User: The target is a cold-shock protein from Actinomycetota, and the sequence may be one domain of it.

Target: MPQGTIKSFDHGTRSGSLVLDDMTEFAYDTATFQASALAELRIGQRVRFDLEGSGDDRRVTNLQLVSL

Starting antibody, heavy and light variable domains: VH: QVQLQQPGAELVKPGASVKLSCKASGYTGTFSLINWVKQRPGQGLEWIGNVFTGFNMFNYNEKFKNKATLTVDTSSSTAYMQLSSLTSDDSAFYYCVRTEGPKGFYWGQGTLVTVSA VL: EIVMTQAAPSVPVTPGESVSISCRSSKSLELDEDDIHLNWFLQRPGQSPQLLIYRASKRASGVPDRFSGSGSETAFTLRTSRVEAEDVGVYYCMQNVQAPFTFGSGTKLELK

Backbone model:
């Protein structure tokens, strides 16, 4: 699973962005956050995740904290 | 252009600690990723850990978790790595490496740490 | 941890030769067919490493077009055509898809 760091979390929408260790950025949506069963995400948290789809239509799924 | 400045050498005694610096120049953006890499003379490269300077968040290679402590002083654009309980195995070059995207790998010149009785 | 393997520790070359350097990973480095987190660095004698290739196949800024990268999943190749004296040094592959980030053991390119 690739790993990244939480760059943003919008408490209103419960969605945001993460950044890879090459500074590439991916958005995660509300559905992905809800499926994670986390209460919130904080900027700077280390995560691992999967990508579904291909190219520009890739979607972050299976979002998890790494420190566990 | 980002330039990273590291001191050239540190001579230290076994059991002591040393704090290595990595000062950014030329570009001081707040969302930078600074990595630390160990290289024993004539040998390969090992990743120690990194810091997202804007978030002050640190990630460690488990192998170095009890050896290295990473810190950042954002007011001086300087990242630090403290190495503790030094032994001869810690004698190496230590590089800081700034990442600003897939192709933005900027290496410091490295600091040669020599642990000698 | 992802193990990076460079089977050849050194390759002797004559100026003007073409050479290939191999790297294998113990796990796939692909996020997508075009999104492969494999990097190549060159460390010239007495210098710090310098990025040559990122995303398995893309040349870094200022890198001559005689350098190219290829590969997918777990098997990768760096090629350089018409080797020049400035190409002497140690070539490392590196993955940054999963911490701890890991490097190959290096392949030294030496002039005969």
């Amino acid at each position: 699973m690739p790993q990244g760091t939480i760059k943003s979390f919008d408490h209103g929408t419960r969605s945001g962005s993460l950044v890879l260790d090459d500074m590439t950025e991916f958005a995660y949506d509300t559905a992905t956050f809800q499926a994670s069963a986390l209460a919130e995400l904080r900027i700077g948290q280390r995560v691992r995740f999967d990508l579904e789809g291909s190219g520009d239509d890739r979607r972050v799924t299976n979002l998890q904290l790494v420190s566990l | 252009q980002v330039q990273l400045q590291q001191p050239g050498a540190e001579l230290v005694k076994p059991g002591a600690s040393v704090k290595l610096s990595c000062k950014a120049s030329g570009y001081t953006g707040t969302f930078s990723l600074i990595n630390w890499v160990k290289q024993r003379p004539g040998q390969g490269l090992e990743w120690i850990g990194n810091v997202f300077t804007g978030f002050n968040m640190f990630n460690y290679n488990e192998k170095f978790k009890n050896k290295a402590t990473l810190t950042v002083d954002t007011s001086s654009s300087t990242a630090y790595m403290q190495l503790s309980s030094l032994t001869s195995d810690d004698s190496a070059f230590y590089y800081c490496v700034r990442t600003e995207g897939p192709k933005g790998f900027y290496w410091g010149q490295g600091t040669l740490v020599t642990v000698s009785a | 941890e992802i193990v990076m393997t460079q089977a050849a520790p050194s390759v002797p070359v004559t100026p003007g030769e073409s050479v290939s350097i191999s790297c294998r990973s113990s796990k796939s480095l692909e996020l997508d067919e075009d999104d492969i987190h494999l990097n190549w660095f060159l460390q010239r004698p007495g210098q710090s490493p310098q990025l040559l290739i990122y995303r398995a196949s893309k040349r870094a800024s200022g890198v001559p077009d005689r350098f190219s990268g290829s590969g997918s999943e777990t098997a990768f190749t760096l090629r350089t055509s018409r080797v020049e004296a400035e190409d002497v040094g140690v070539y490392y592959c590196m993955q940054n898809v999963q911490a701890p980030f890991t490097f190959g053991s290096g392949t030294k390119l030496e002039l005969k």

Residues are numbered straight along each chain. The structures and the binding outcomes discussed here all come from models, and no experiment has tested any of them. The first variant has one mutation, heavy P102R, in CDR-H3, the third binding loop of the heavy chain. What does it do?

Advisor: In the starting design, the baseline here, the model finds no placement on the target that can be trusted, so no contacts can be assigned to Pro102. With Arg102, the antibody is predicted to bind worse. The variant has no reliable placement either. The swap trades a compact, rigid ring for a long, positively charged chain, but the model doesn't show which difference matters. The baseline is unchanged.

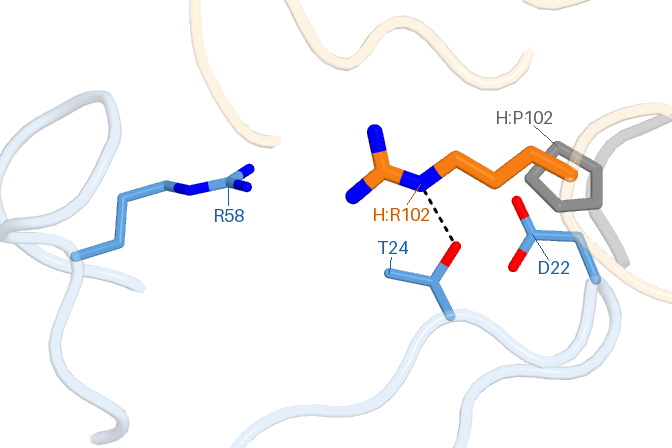
Close-up of heavy P102R, with the old side chain in gray, the new one in orange and target residues Asp22, Thr24 and Arg58 in blue. These views use one predicted model apiece and draw its polar contacts as dashes; the discussion ignores those that don't recur across predictions.

User: On that same baseline, what about light L31I, in CDR-L1?

Advisor: Leu31 has no dependable contacts to report, because the baseline still lacks a trusted placement. By the model, the Ile31 variant is less likely to bind. Its own placement is just as uncertain. Both side chains are greasy and equal in size, differing only in where they branch, so shape may matter here, though no contact confirms it. Leu31 stays.

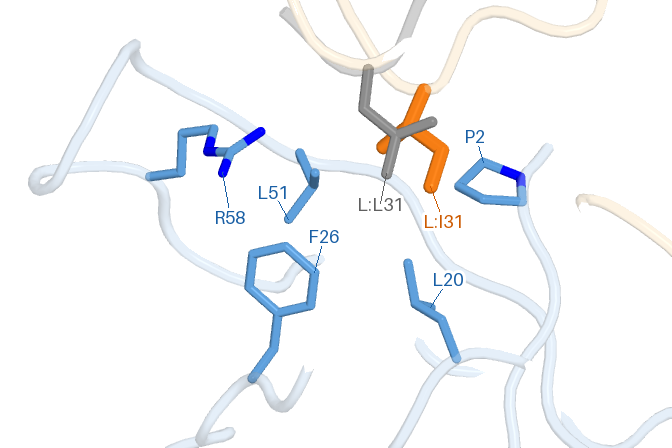
Close-up of light L31I, showing target residues Pro2, Leu20, Phe26, Leu51 and Arg58.

User: Next is light R55W, in CDR-L2. It replaces a positive charge with a large aromatic ring. How does that fare?

Advisor: What Arg55 touches is unknown at this stage. The variant is predicted to bind worse than the baseline, and Trp55 brings no clear placement of its own. Losing the positive charge is one possible reason, but without a trusted interface that remains a guess. The baseline keeps Arg55.

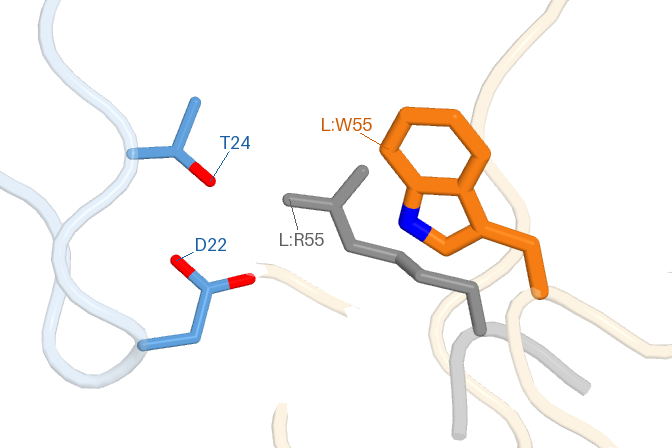
Close-up of light R55W, showing target residues Asp22 and Thr24.

User: Back at heavy position 102, what does P102I do? Isoleucine is greasy, unlike the arginine tried there before.

Advisor: Pro102 still has no assigned contacts. The Ile102 variant is less likely to bind, by the model, and it too lacks a reliable placement. Arginine and isoleucine differ in charge and polarity, but both lack proline's ring, which stiffens the backbone. Loss of that stiffness in CDR-H3 could explain both results. Pro102 stays in the baseline.

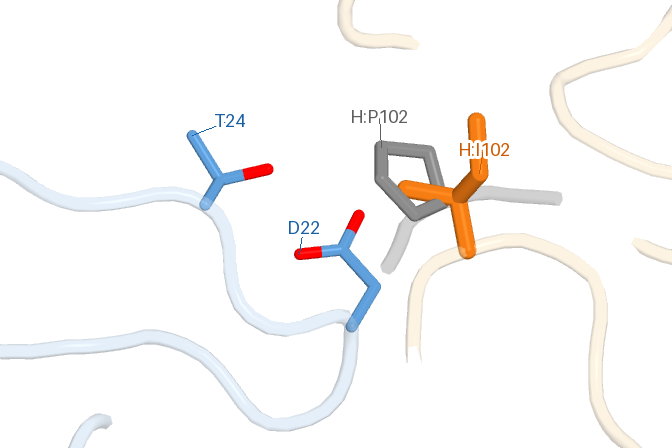
Close-up of heavy P102I, showing target residues Asp22 and Thr24.

User: The next variant has two mutations: heavy F52W in CDR-H2 and light A99L in CDR-L3. What happens when they come together?

Advisor: Neither Phe52 nor Ala99 has a contact that can be trusted beforehand. The pair is predicted to bind better than the baseline, and now the model commits to a placement. Heavy Trp52 lies against target Thr5, Val19 and Met23 and hydrogen-bonds to Thr5. Light Leu99 rests on target Arg46, while its backbone hydrogen-bonds to Gln3. Both new side chains are larger than the old ones, so they probably cover more of the target. Since they arrive together, neither can be given the credit. Both are carried forward in the new baseline.

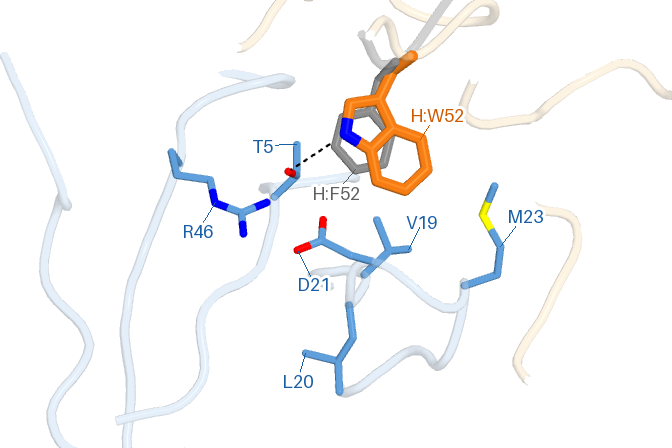
Close-up of heavy F52W, showing target residues Thr5, Val19, Leu20, Asp21, Met23 and Arg46.

User: On this new baseline, another double: heavy F55K in CDR-H2 with heavy P102T in CDR-H3. What do the old residues touch, and what changes?

Advisor: Phe55 covers target Lys7 and Ile43, and Pro102 sits against target Asp22. With both replaced, the antibody is far less likely to bind, by the model, and the trusted placement disappears. Lys55 would put a positive charge near the positive Lys7 and give up an aromatic surface beside Ile43, which probably hurts. The share due to Thr102 can't be separated out. The baseline keeps Phe55 and Pro102.

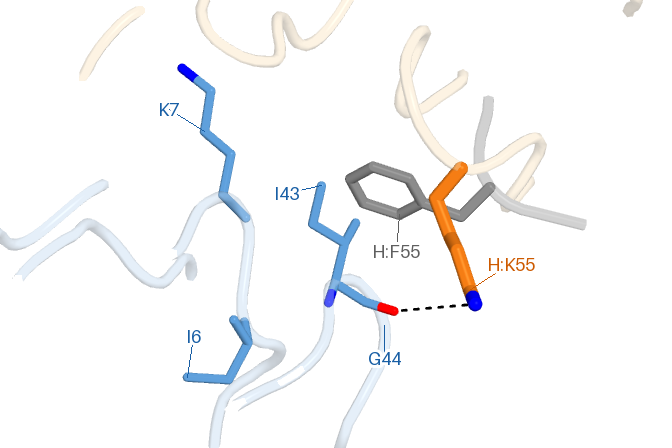
Close-up of heavy F55K, showing target residues Ile6, Lys7, Ile43 and Gly44.

User: What about heavy T99L, near the start of CDR-H3?

Advisor: Thr99 only grazes target Asp21, Asp22 and Met23. The variant is predicted to bind about as well as the baseline. Leu99 on the heavy chain grazes the same three residues. Elsewhere, light Leu31 gains contact with target Leu20 and Phe26, while light Asp32 loses its hydrogen bond to the backbone of Gly55. A side chain at the edge of the interface probably has little influence, whether polar or greasy. The baseline keeps Thr99.

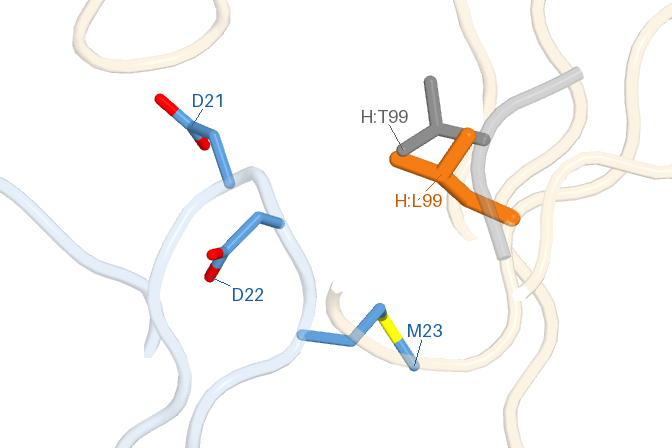
Close-up of heavy T99L, showing target residues Asp21, Asp22 and Met23.

User: Then heavy F31Y, in CDR-H1, which adds a hydroxyl to an aromatic ring?

Advisor: Phe31 leans on target Met23. By the model, Tyr31 leaves the likelihood of binding essentially unchanged. The ring now rests on target Lys7 instead, and light Asp32 forms a salt bridge with target Arg58. Both residues offer an aromatic face, which may be why the exchange is tolerated. The baseline keeps Phe31.

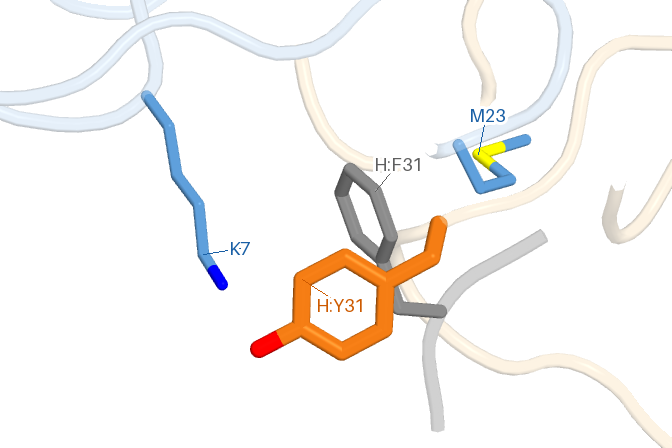
Close-up of heavy F31Y, showing target residues Lys7 and Met23.

User: Another pair: heavy P102L in CDR-H3 and light D32F in CDR-L1. What is at stake at those positions?

Advisor: Pro102 sits against target Asp22. Light Asp32 touches target Ser54 and Arg58, and its side chain hydrogen-bonds to the backbone of Gly55. The double variant is predicted to bind far worse, and no trustworthy placement survives. Phenylalanine has neither the negative charge that suits Arg58 nor a group to replace that hydrogen bond, so Phe32 is a likely contributor. Leu102 may contribute too, and the two effects can't be split. Pro102 and Asp32 stay.

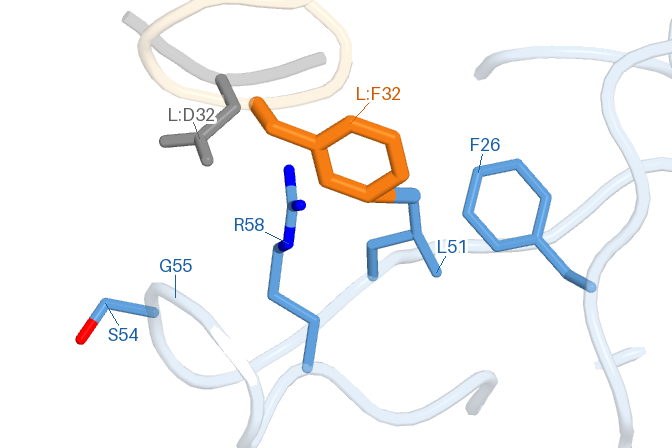
Close-up of light D32F, showing target residues Phe26, Leu51, Ser54, Gly55 and Arg58.

User: Now heavy L33T, in CDR-H1. What does the leucine do, and what follows from a smaller, polar residue?

Advisor: Leu33 lies against target Asp21. The variant is far more likely to bind, by the model. Thr33 itself makes only slight contact, with target Met23. Around it, light Asp32 gains a salt bridge with target Arg58 and light His37 settles on target Leu20, but heavy Trp52 loses its hydrogen bond to Thr5 and light Asp35 comes close to the like-charged Asp22. Removing a greasy side chain from beside a charged aspartate may help, though the contacts don't account for so large a gain. Thr33 joins Trp52 and light Leu99 in the new baseline.

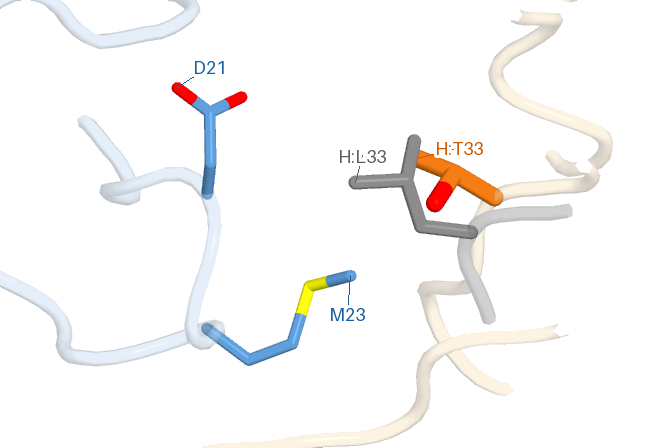
Close-up of heavy L33T, showing target residues Asp21 and Met23.

User: With the baseline changed, light L31I comes up again. Does it behave differently now that there is an interface to inspect?

Advisor: Leu31 now packs against target Pro2 and Leu51. Ile31 is again predicted to bind worse. It keeps both contacts and adds Leu20, so lost greasy contact isn't the explanation. Light Asp32 does lose its hydrogen bond to the backbone of Gly55, so the different branching may disturb the loop around it. That is tentative, since light His37 also gains a hydrogen bond to Asp22. Leu31 stays in the baseline.

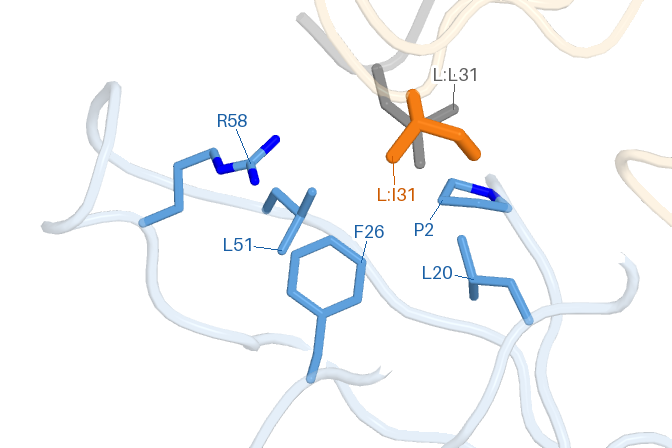
Close-up of light L31I on the later baseline, showing target residues Pro2, Leu20, Phe26, Leu51 and Arg58.

User: What about heavy G101R, in CDR-H3? Arginine could suit the acidic residues nearby.

Advisor: Gly101 comes only lightly near target Asp22 and Met23. The Arg101 variant is much less likely to bind, by the model, and its placement can no longer be trusted. Despite the favorable charge, arginine is far bulkier than glycine, and probably doesn't fit where the loop runs close to the target. The baseline keeps Gly101.

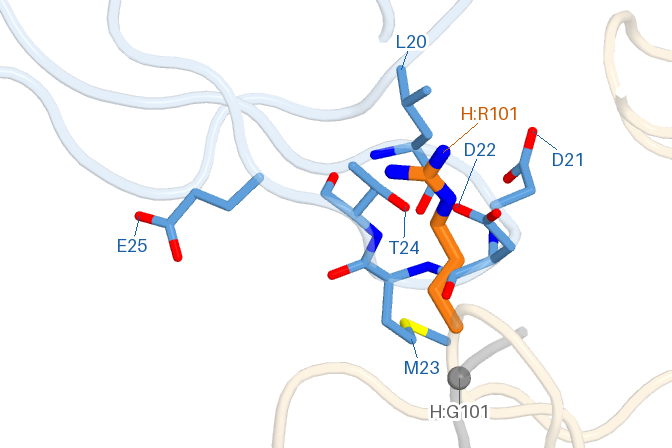
Close-up of heavy G101R, with the variant laid onto the earlier design's pose, showing target residues Leu20, Asp21, Asp22, Met23, Thr24 and Glu25.

User: And heavy M57K, in CDR-H2?

Advisor: Met57 rests on target Gly44. With Lys57, binding is predicted to be worse, even though the new side chain rests on the same glycine. The contact survives but its character changes: lysine brings a positive charge, and glycine has no side chain to pair with it. An uncharged, greasy residue is probably the better match. Met57 remains.

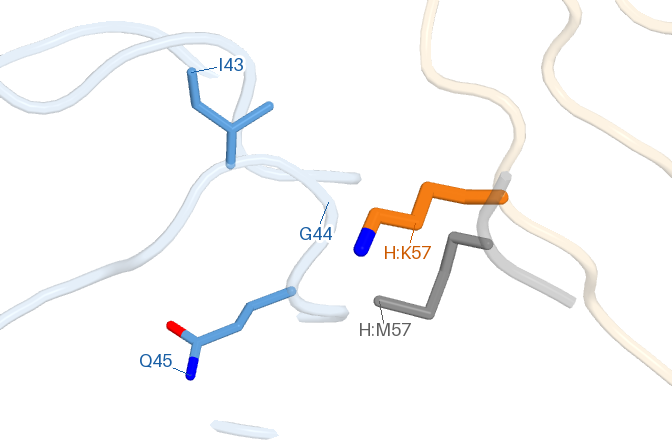
Close-up of heavy M57K, showing target residues Ile43, Gly44 and Gln45.

User: Light D35L, in CDR-L1, removes a negative charge. What was that charge doing?

Advisor: It pulls two ways. Asp35 forms a salt bridge with target Arg58 but also sits near target Asp22, which carries the same charge. The variant is predicted to bind better than the baseline. Leu35 packs against target Phe26, and light Asp34 takes up a salt bridge with Arg58. The likely gain is greasy contact without the repulsion, while Arg58 still has an acidic partner. Leu35 enters the baseline.

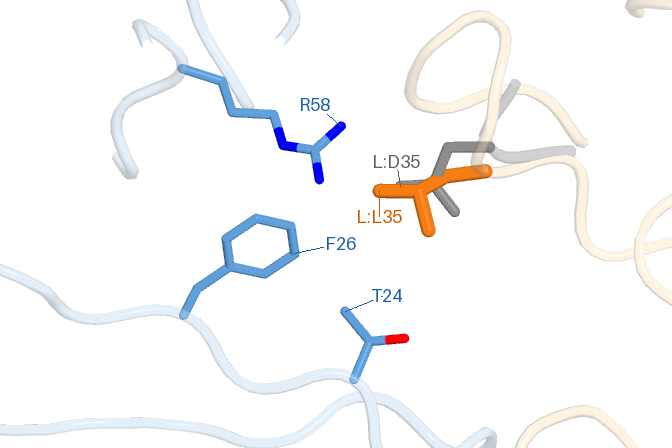
Close-up of light D35L, showing target residues Thr24, Phe26 and Arg58.

User: On that updated baseline, what does light N96T do in CDR-L3?

Advisor: Asn96 makes slight contact with target Asp21 and Asp22. By the model, the Thr96 variant is far less likely to bind. Thr96 keeps only a light touch on Asp21. Farther away, heavy Phe55 loses Lys7, and the backbone of light Leu99 loses its hydrogen bond to Gln3. Asparagine's larger polar group may suit this spot better, but so small a direct change doesn't explain so large a drop. Asn96 stays.

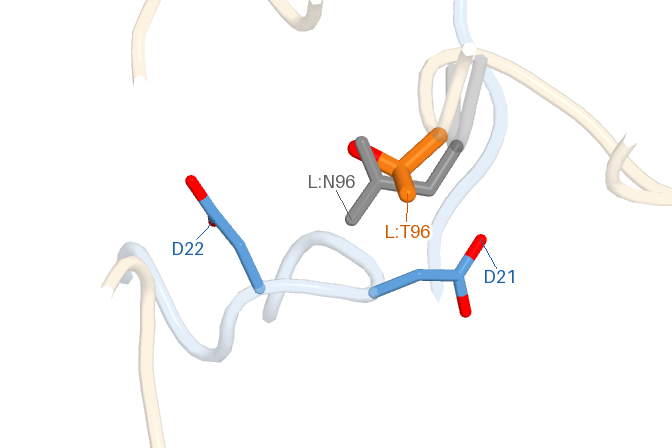
Close-up of light N96T, showing target residues Asp21 and Asp22.

User: Next, light H37L, in CDR-L1. What does the histidine touch, and does leucine keep it?

Advisor: His37 packs against target Leu20 and Asp22. The variant is more likely to bind, by the model. Leu37 covers the same two residues, and neighboring light Leu35 now reaches Leu20 as well. A fully greasy side chain probably suits Leu20 better than histidine's polar ring. Leu37 becomes part of the baseline.

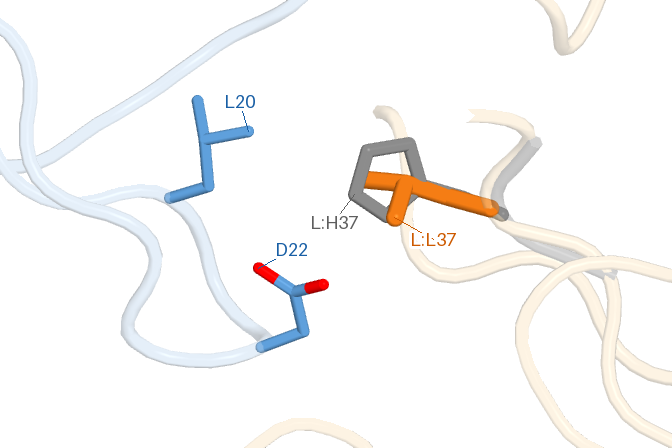
Close-up of light H37L, showing target residues Leu20 and Asp22.

User: And heavy N59S, in CDR-H2?

Advisor: Asn59 lightly touches target Arg46 and Leu68. The serine variant is predicted to bind worse. Ser59 holds no lasting contact with the target, and heavy Phe55 loses its contacts with Thr5 and Gly44. Serine is shorter, so it probably can't reach what asparagine reaches. The baseline keeps Asn59.

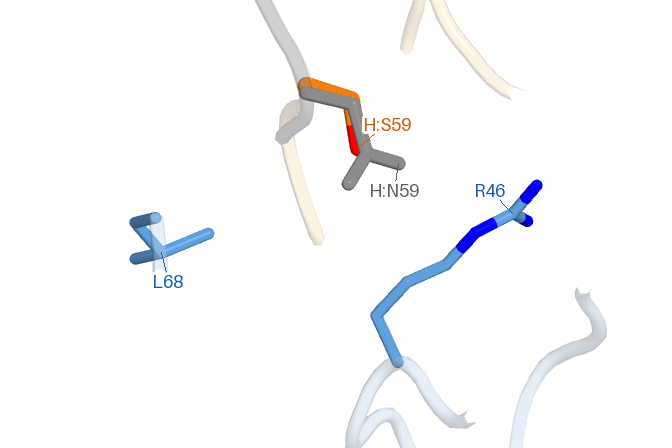
Close-up of heavy N59S, showing target residues Arg46 and Leu68.

User: Which design is best overall, and how does it compare with the start?

Advisor: It is the baseline that includes light H37L. It carries heavy L33T and F52W with light D35L, H37L and A99L, and it is predicted to bind far better than the starting antibody, with an interface the model is confident about.

Final design: VH: QVQLQQPGAELVKPGASVKLSCKASGYTGTFSTINWVKQRPGQGLEWIGNVWTGFNMFNYNEKFKNKATLTVDTSSSTAYMQLSSLTSDDSAFYYCVRTEGPKGFYWGQGTLVTVSA VL: EIVMTQAAPSVPVTPGESVSISCRSSKSLELDEDLILLNWFLQRPGQSPQLLIYRASKRASGVPDRFSGSGSETAFTLRTSRVEAEDVGVYYCMQNVQLPFTFGSGTKLELK

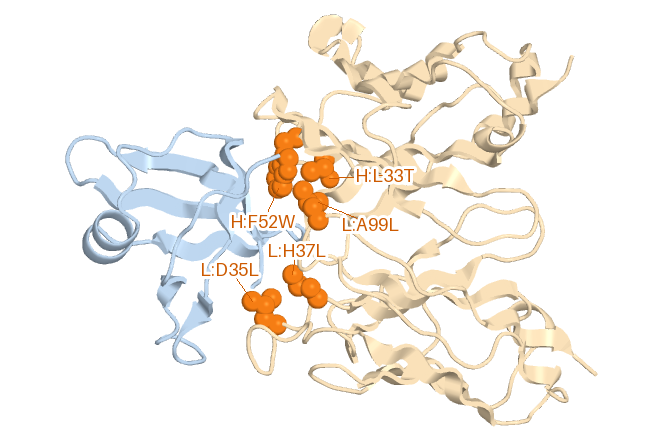
The whole final complex, with the target in pale blue, the binder in pale orange and the side chains that differ from the start as orange spheres.

User: So what does this target want from a binder?

Advisor: The predictions favor greasy and aromatic side chains over the target's strands, with charges placed only where they find a partner. On the heavy chain, Trp52 covers Thr5, Val19 and Met23, though its benefit is known only together with light Leu99. Phe55 covers Thr5, Ile43 and Gly44; lysine there looks poor, but was tried only alongside a change at Pro102. Position 31 accepts Phe or Tyr, and position 57 favors Met over Lys.

On the light chain, Leu35 and Leu37 suit the patch around Leu20 and Phe26, and Leu31 is favored over isoleucine on two different baselines. Acidic Asp32 and Asp34 pair with Arg58, while Arg55 pairs with Asp22 and is favored over tryptophan. The case for Asp32 keeps some doubt, because its replacement came with another mutation.

Small positions matter too. The predictions favor Thr over Leu at heavy 33, Gly over Arg at heavy 101, Asn over Ser at heavy 59 and Asn over Thr at light 96. Every variant that replaces heavy Pro102 is predicted to do worse, two of them in pairs. Heavy 99 appears indifferent to Thr or Leu.

What to avoid, then, is a negative charge facing Asp22 when a neighbor can serve Arg58, a positive charge near Lys7 or Gly44, and bulk where CDR-H3 runs close to the target.